# Fitting a nanobody to a charged helix and its neighbouring loops

Charged protein surfaces are awkward to bind: their side chains are already comfortable in water, and a binder must repay the cost of removing that water with well-placed polar partners and close packing. This site, on a CRM domain-containing protein from Myxococcota, posed that problem with several carboxylates, a nearby arginine and only modest nonpolar patches. All structures and outcomes here were computed, and real binding may differ.

Target sequence, possibly one domain of the protein: MPLTGKQRRFLRARGHGLSAIVQMGKEGMSEAFVHAVSSALDDHELIKIRLGQNSLHETKSDRRSTAEELARQTESEVAQVLGNTLLLYRRHPEEPRIELP

Starting nanobody (VHH): QVQLVESGGGLVQAGDSLRLSCAASGRIAIIKEMGWFRQAPGKERERVASIKWFEDSTDYADSVKGRFTISRDNAKRTLYLQMNTLKPEDTAVYYCAAERYKKWAYWGQGTQVTVSS

Computed backbone of the complex, before any changes:
Amino acid sequence: MPLTGKQRRFLRARGHGLSAIVQMGKEGMSEAFVHAVSSALDDHELIKIRLGQNSLHETKSDRRSTAEELARQTESEVAQVLGNTLLLYRRHPEEPRIELP
Amino acid sequence: QVQLVESGGGLVQAGDSLRLSCAASGRIAIIKEMGWFRQAPGKERERVASIKWFEDSTDYADSVKGRFTISRDNAKRTLYLQMNTLKPEDTAVYYCAAERYKKWAYWGQGTQVTVSS
């Protein structure tokens, strides 16, 4: 189920204070990188990701496309694209930690 | 979705070796661990060996330590089980499996291994 606007606002507020715990390197959307994102989602459900400073992420449209592709590969939802950071959310099916409004 | 297909089973003599392969396709990057399980007739399915897909961590059942080796080739998305010094008690259907959310959620169809004395 896609996030509602209320849910997205809730996640953005909760994510404001997070540090980026995963950073995309020069190799971009590698299997190793997607795995690291998926593992972080398992541990935290809501994570902040820093995109690398390179020509692939020069515009917000480029960064949005990357976020959406990463969300597809990790079976997660995009809560925010802000500057060079992304917030991704994935509910744990058995042990959820974040209760969405 | 993750799809798993085993191959390499067959009939061999005690003391022989076999190598099983498991081809993985789909969203393999979300998988933390894969493994080999086996089920002999009338017995419960048991874990034989497992390996973390992106780390150097393996684990083996006591009954196969020193004889079986699990390995992976991430570029080919393939999991292997090298089975040396096979015994009749190794006779079983062998399954490839992938772990998701602390459960073995994805399974192959199985491949028969038969070890005659």

Numbering runs sequentially along each chain, without an antibody numbering scheme. Each mutant was built on the best design so far, called the reference, and compared with it. All replacements were in the binder.

In the starting model, the binder's CDR1 lay along the target helix bearing V34, H35, S38, S39 and D42, with CDR2 near the target's E31. CDR3 reached the target's D42, E75 and the loop from R90 to E94.

## The CDRs along the helix and loops

The binder with K32R/Y101Q was predicted to bind about as avidly as the reference. In CDR1, K32 had packed against the target's H35 and S39 and formed a salt bridge with its D42. Arginine kept that bridge, reached the target's D43 and hydrogen-bonded to the S39 backbone, but left H35. In CDR3, Y101 had rested against the target's D42, H92 and P93 and hydrogen-bonded to its R90, whereas glutamine touched P93 and hydrogen-bonded to D42. Gains and losses may have balanced, and neither replacement was kept.

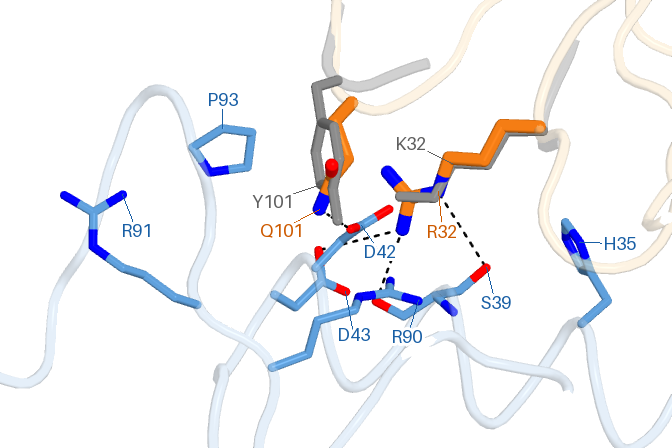
K32R and Y101Q near the target's S39, D42, D43 and P93, with old side chains gray, new ones orange and target residues blue. The close-ups each come from a single predicted structure, whose polar contacts are dashed; only those that persist from model to model count as bonds in the text.

The binder was next changed by K52G/K102R, with essentially no net effect on predicted binding. Position 52 in CDR2 had no lasting target contact as lysine or glycine. In CDR3, K102 only grazed the target's E95, and arginine found no steady partner. Little had been at stake at the interface, and the reference stayed.

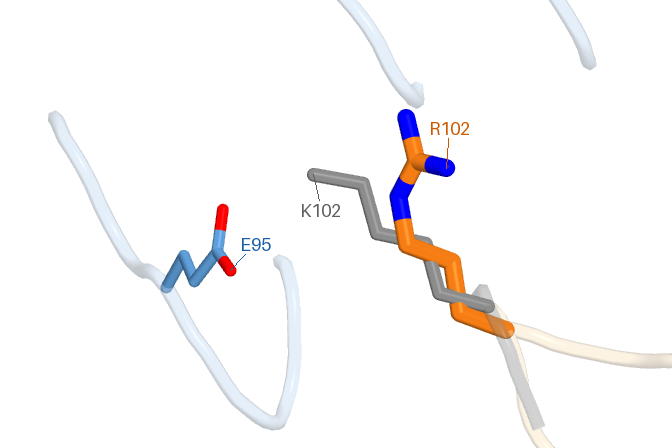
K102R beside the target's E95.

Introducing F54L/Y101R was expected to lower binding. In CDR2, F54 had packed against the target's E31 and H35, and leucine offered no flat ring for that surface. Arginine at 101 risked repulsion from the target's R90, formerly the tyrosine's hydrogen-bond partner. Both explanations were inferences, since the mutant could not be placed reliably on the target.

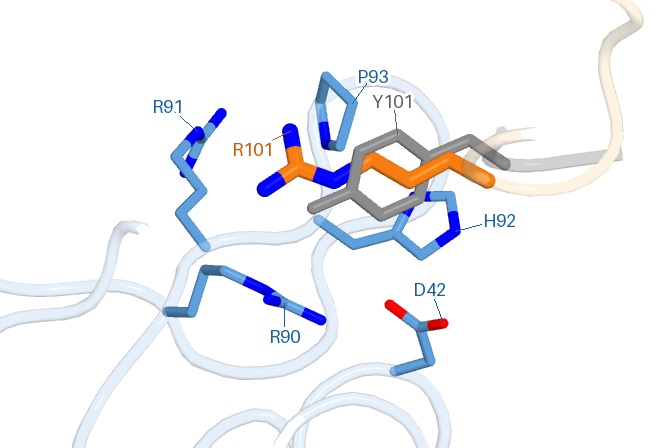
Y101R, laid onto the reference pose, among the target's D42, R90, H92 and P93.

For R27G/A29P, both in CDR1, the model indicated impaired binding. R27 had formed a salt bridge with the target's E75 and a hydrogen bond to its R72 backbone. A29 had packed on the target's V34 while its backbone hydrogen-bonded to H35. Glycine removes a side chain, and proline restricts the backbone and lacks an amide hydrogen. Either could have unsettled the loop, but no dependable pose emerged to show how.

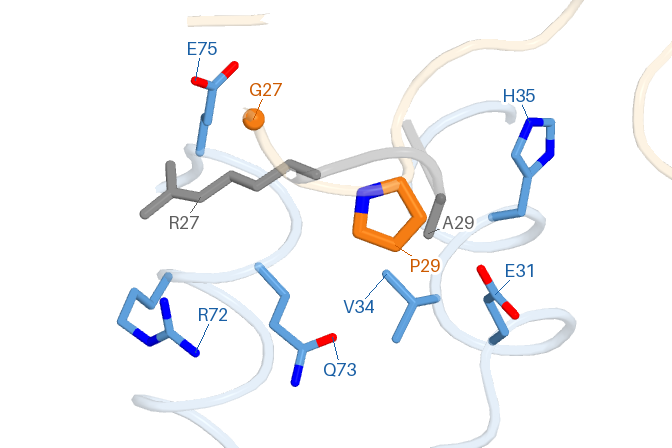
R27G and A29P near the target's V34, H35, R72 and E75.

## CDR3 and the acidic patch

When R100Y was made, predicted binding went down. R100 in CDR3 had formed salt bridges with the target's D42 and E75, despite lying close to the positive charge of its R90. The tyrosine mutant's placement was uncertain, but this single replacement suggested that pairing with the carboxylates outweighed the nearby repulsion.

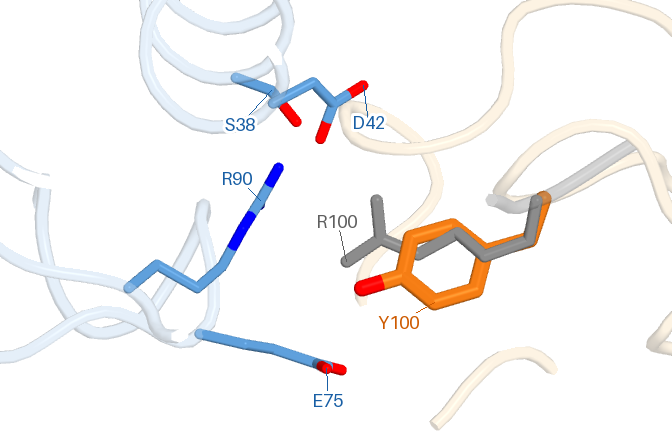
R100Y among the target's S38, D42, E75 and R90.

The binder with R27S/Y101R was expected to bind less avidly than the reference. Serine gave up the charge that R27 had offered the target's E75, while arginine replaced the ring lying against its H92 and P93. No trustworthy pose was found. Y101R had now appeared in two weaker mutants, which cast suspicion on it without isolating it.

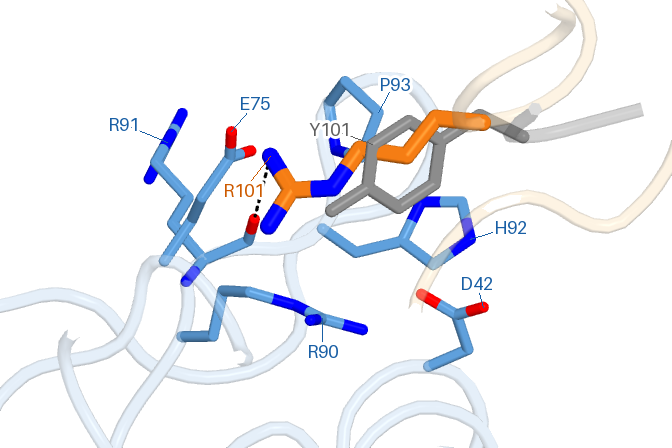
Y101R near the target's D42, R90, H92 and P93.

The binder was then changed by R100E, and the computed consequence was impairment. Glutamate might have complemented the target's R90, but it put negative charge where arginine had paired with the target's D42 and E75. Although the new contacts could not be established, the result agreed with R100Y: this position appeared to need a partner for the acids.

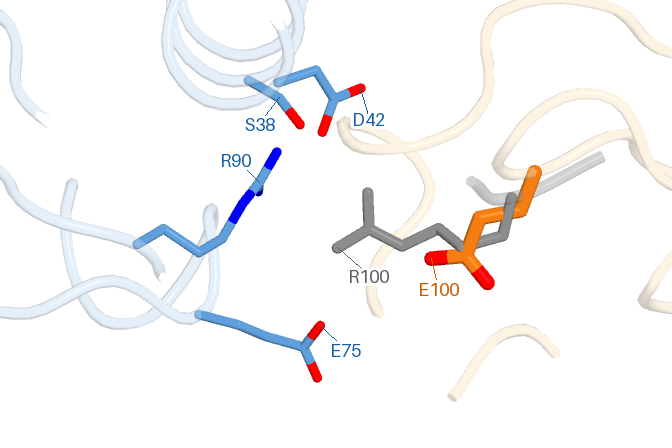
R100E near the target's D42, E75 and R90.

Introducing Y101N/K103F was predicted to lower binding. Asparagine offered much less surface than tyrosine to the target's H92 and P93, and phenylalanine could not reproduce the salt bridge from K103, also in CDR3, to the target's E94. With no convincing pose, the two effects could not be separated. The starting design remained the reference.

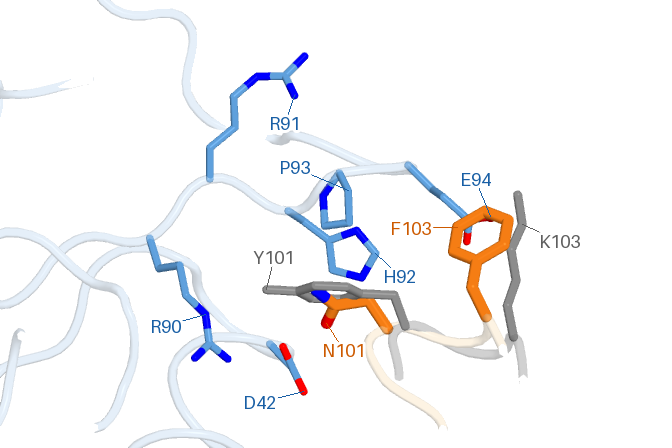
Y101N and K103F along the target's R90, H92, P93 and E94.

## CDR1 and the end of a helix

For R27T, the model indicated greatly improved binding. Arginine's salt bridge to the target's E75 and hydrogen bond to its R72 backbone gave way to threonine packing against Q73 and E75 and hydrogen-bonding to E75. A short, branched side chain has less freedom to lose on binding, which may have made this polar contact cheaper.

The rest of the interface shifted too. The binder's W53 came against the target's E31, while its F54 and framework R77 lost contact with that residue, and its I30 left the target's S38. The R27T mutant became the reference.

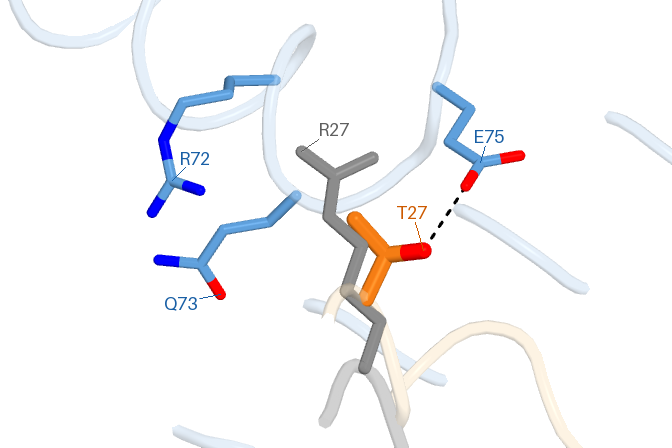
R27T beside the target's R72, Q73 and E75.

When T27Y/I31E was made, predicted binding fell sharply, and the pose was unresolved. Tyrosine retained a hydroxyl but held it much farther out than the threonine that had bonded to the target's E75. The binder's I31, in CDR1, had only brushed the target's H35, and glutamate there brought negative charge toward an acidic surface. Either replacement could have been responsible.

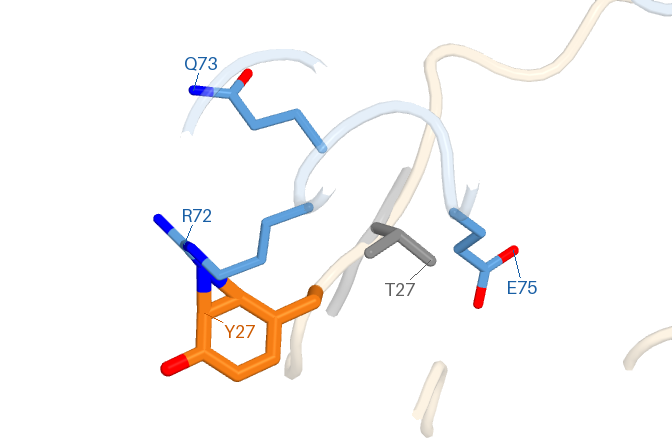
T27Y near the target's R72, Q73 and E75.

The binder with T27R/K32R was predicted to bind far less avidly than the reference. R27 regained its hydrogen bond to the target's R72 backbone and packed on R72 and E75, but made no salt bridge. R32 again paired with the target's D42 and D43. The binder's I30 returned to the target's S38, while its Q1 lost a backbone hydrogen bond to E75. Since K32R had earlier been part of a neutral pair, reversing R27T was the likelier cause, and extra charge pairing did not compensate.

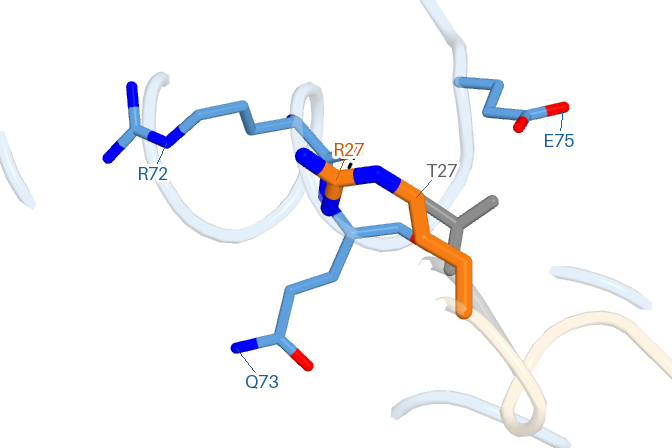
T27R against the target's R72, Q73 and E75.

## CDR2 and the helix face

The binder was changed by I28V/F54W, and what followed was an enhancement of predicted binding. Position 28 in CDR1 made no steady target contact before or after. F54 had been touching only the target's H35, whereas tryptophan covered its E31, A32 and H35 and hydrogen-bonded to H35. The binder's R77 recovered its salt bridge to the target's E31 as W53 withdrew. A broad ring with a hydrogen-bond donor plausibly suited this partly polar face, although I28V could have contributed. Both replacements entered the reference.

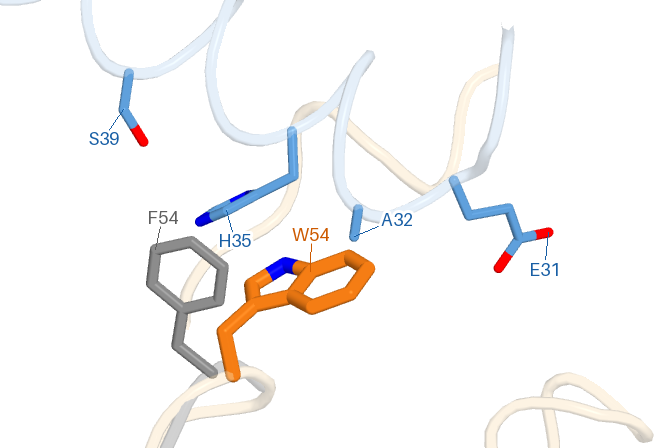
F54W against the target's E31, A32 and H35.

Introducing M34F/W53F was expected to raise binding. Neither the binder's position 34 in CDR1 nor its position 53 in CDR2 held a steady target contact, before or after. The only gain was the binder's I30 packing against the target's E75, so the contacts explained little. Altered support for the loops was one possibility. Both replacements were carried forward.

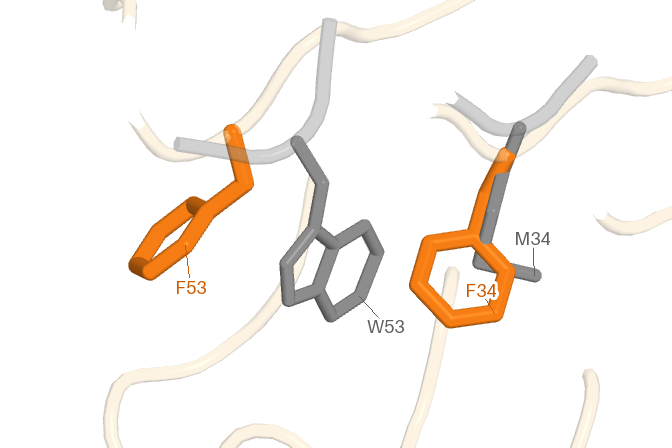
M34F and W53F, with no target residue close enough to be drawn.

## CDR1 and its neighbouring loops

For I31N/R100Y, the model indicated severely impaired binding and gave no reliable pose. Tyrosine removed the charge with which R100 paired with the target's D42, a replacement already unfavorable alone. Asparagine put a polar group in place of I31, which had scarcely met the target's H35. Its share of the loss was unknown.

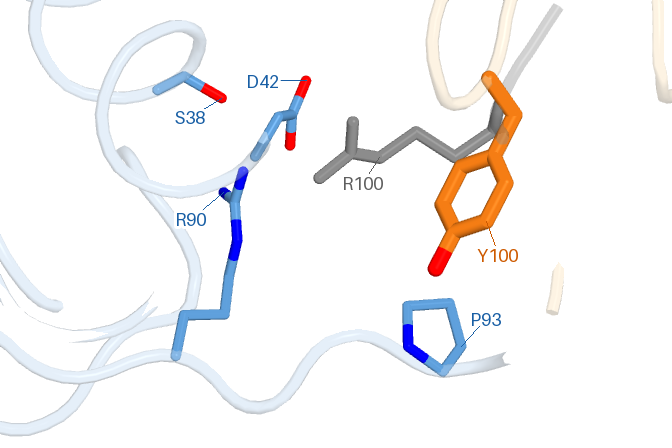
R100Y near the target's S38, D42, R90 and P93.

When I31V/K52G was made, predicted binding went down steeply. Valine, like isoleucine, only skimmed the target's H35, and position 52 still had no steady partner. The binder's I30 lost its packing on the target's S38, but that contact had come and gone in other models and hardly explained the drop. K52G had been tolerated in an earlier pair, so I31 may have helped shape CDR1, although the background had since changed.

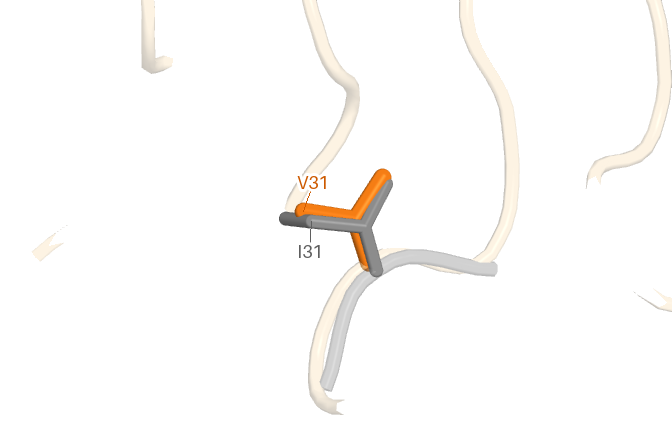
I31V, with no target residue close enough to be drawn.

The binder with T27I was expected to bind far less avidly than the reference. Isoleucine still packed against the target's Q73 and E75 but could not hydrogen-bond to E75. The binder's A29 also lost its backbone hydrogen bond to the target's H35, and a new bond from its Y101 to the target's R90 did not make up the difference. Branching and packing apparently were not enough without threonine's hydroxyl and smaller size.

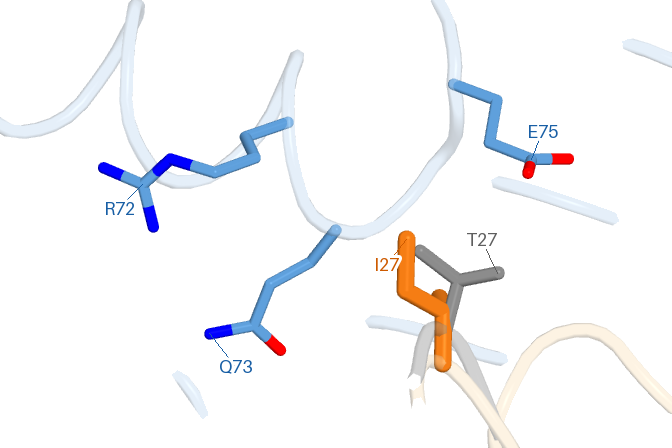
T27I beside the target's R72, Q73 and E75.

## What this target wants from a binder

The best design carried R27T/I28V/M34F/W53F/F54W. It had a confidently modelled interface and was predicted to bind far better than the start.

Final sequence: QVQLVESGGGLVQAGDSLRLSCAASGTVAIIKEFGWFRQAPGKERERVASIKFWEDSTDYADSVKGRFTISRDNAKRTLYLQMNTLKPEDTAVYYCAAERYKKWAYWGQGTQVTVSS

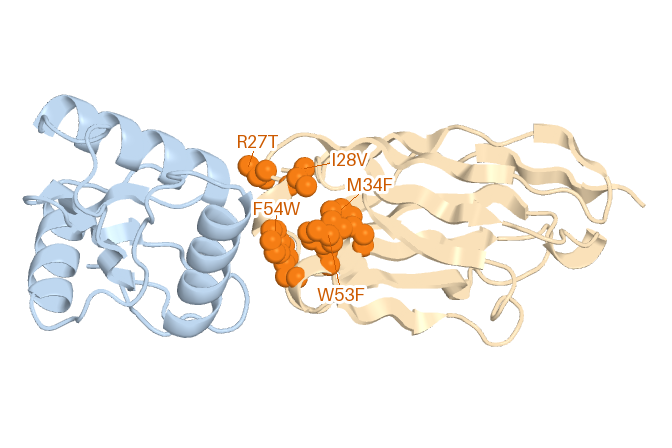
The whole final complex, with the target pale blue, the binder pale orange and side chains that differ from the start as orange spheres.

The predictions favored a compact hydrogen-bonding side chain, specifically threonine, at binder position 27 against the target's Q73 and E75. They favored arginine at 100 facing the target's D42 and, as part of a pair of replacements, tryptophan at 54 across its E31, A32 and H35. The binder's A29 and I30 supplied small and aliphatic packing on the target's V34, S38 and T74. Its K32 and K103 provided positive charge for the target's D42 and E94, and its Y101 laid a ring against H92 and P93, although none of these was tested alone.

The predictions argued against arginine or isoleucine at binder position 27 and against tyrosine or glutamate at 100. With less certainty, they discouraged proline at 29, arginine at 101 and any change to I31, whose slight contact with the target was no guarantee that it could be replaced.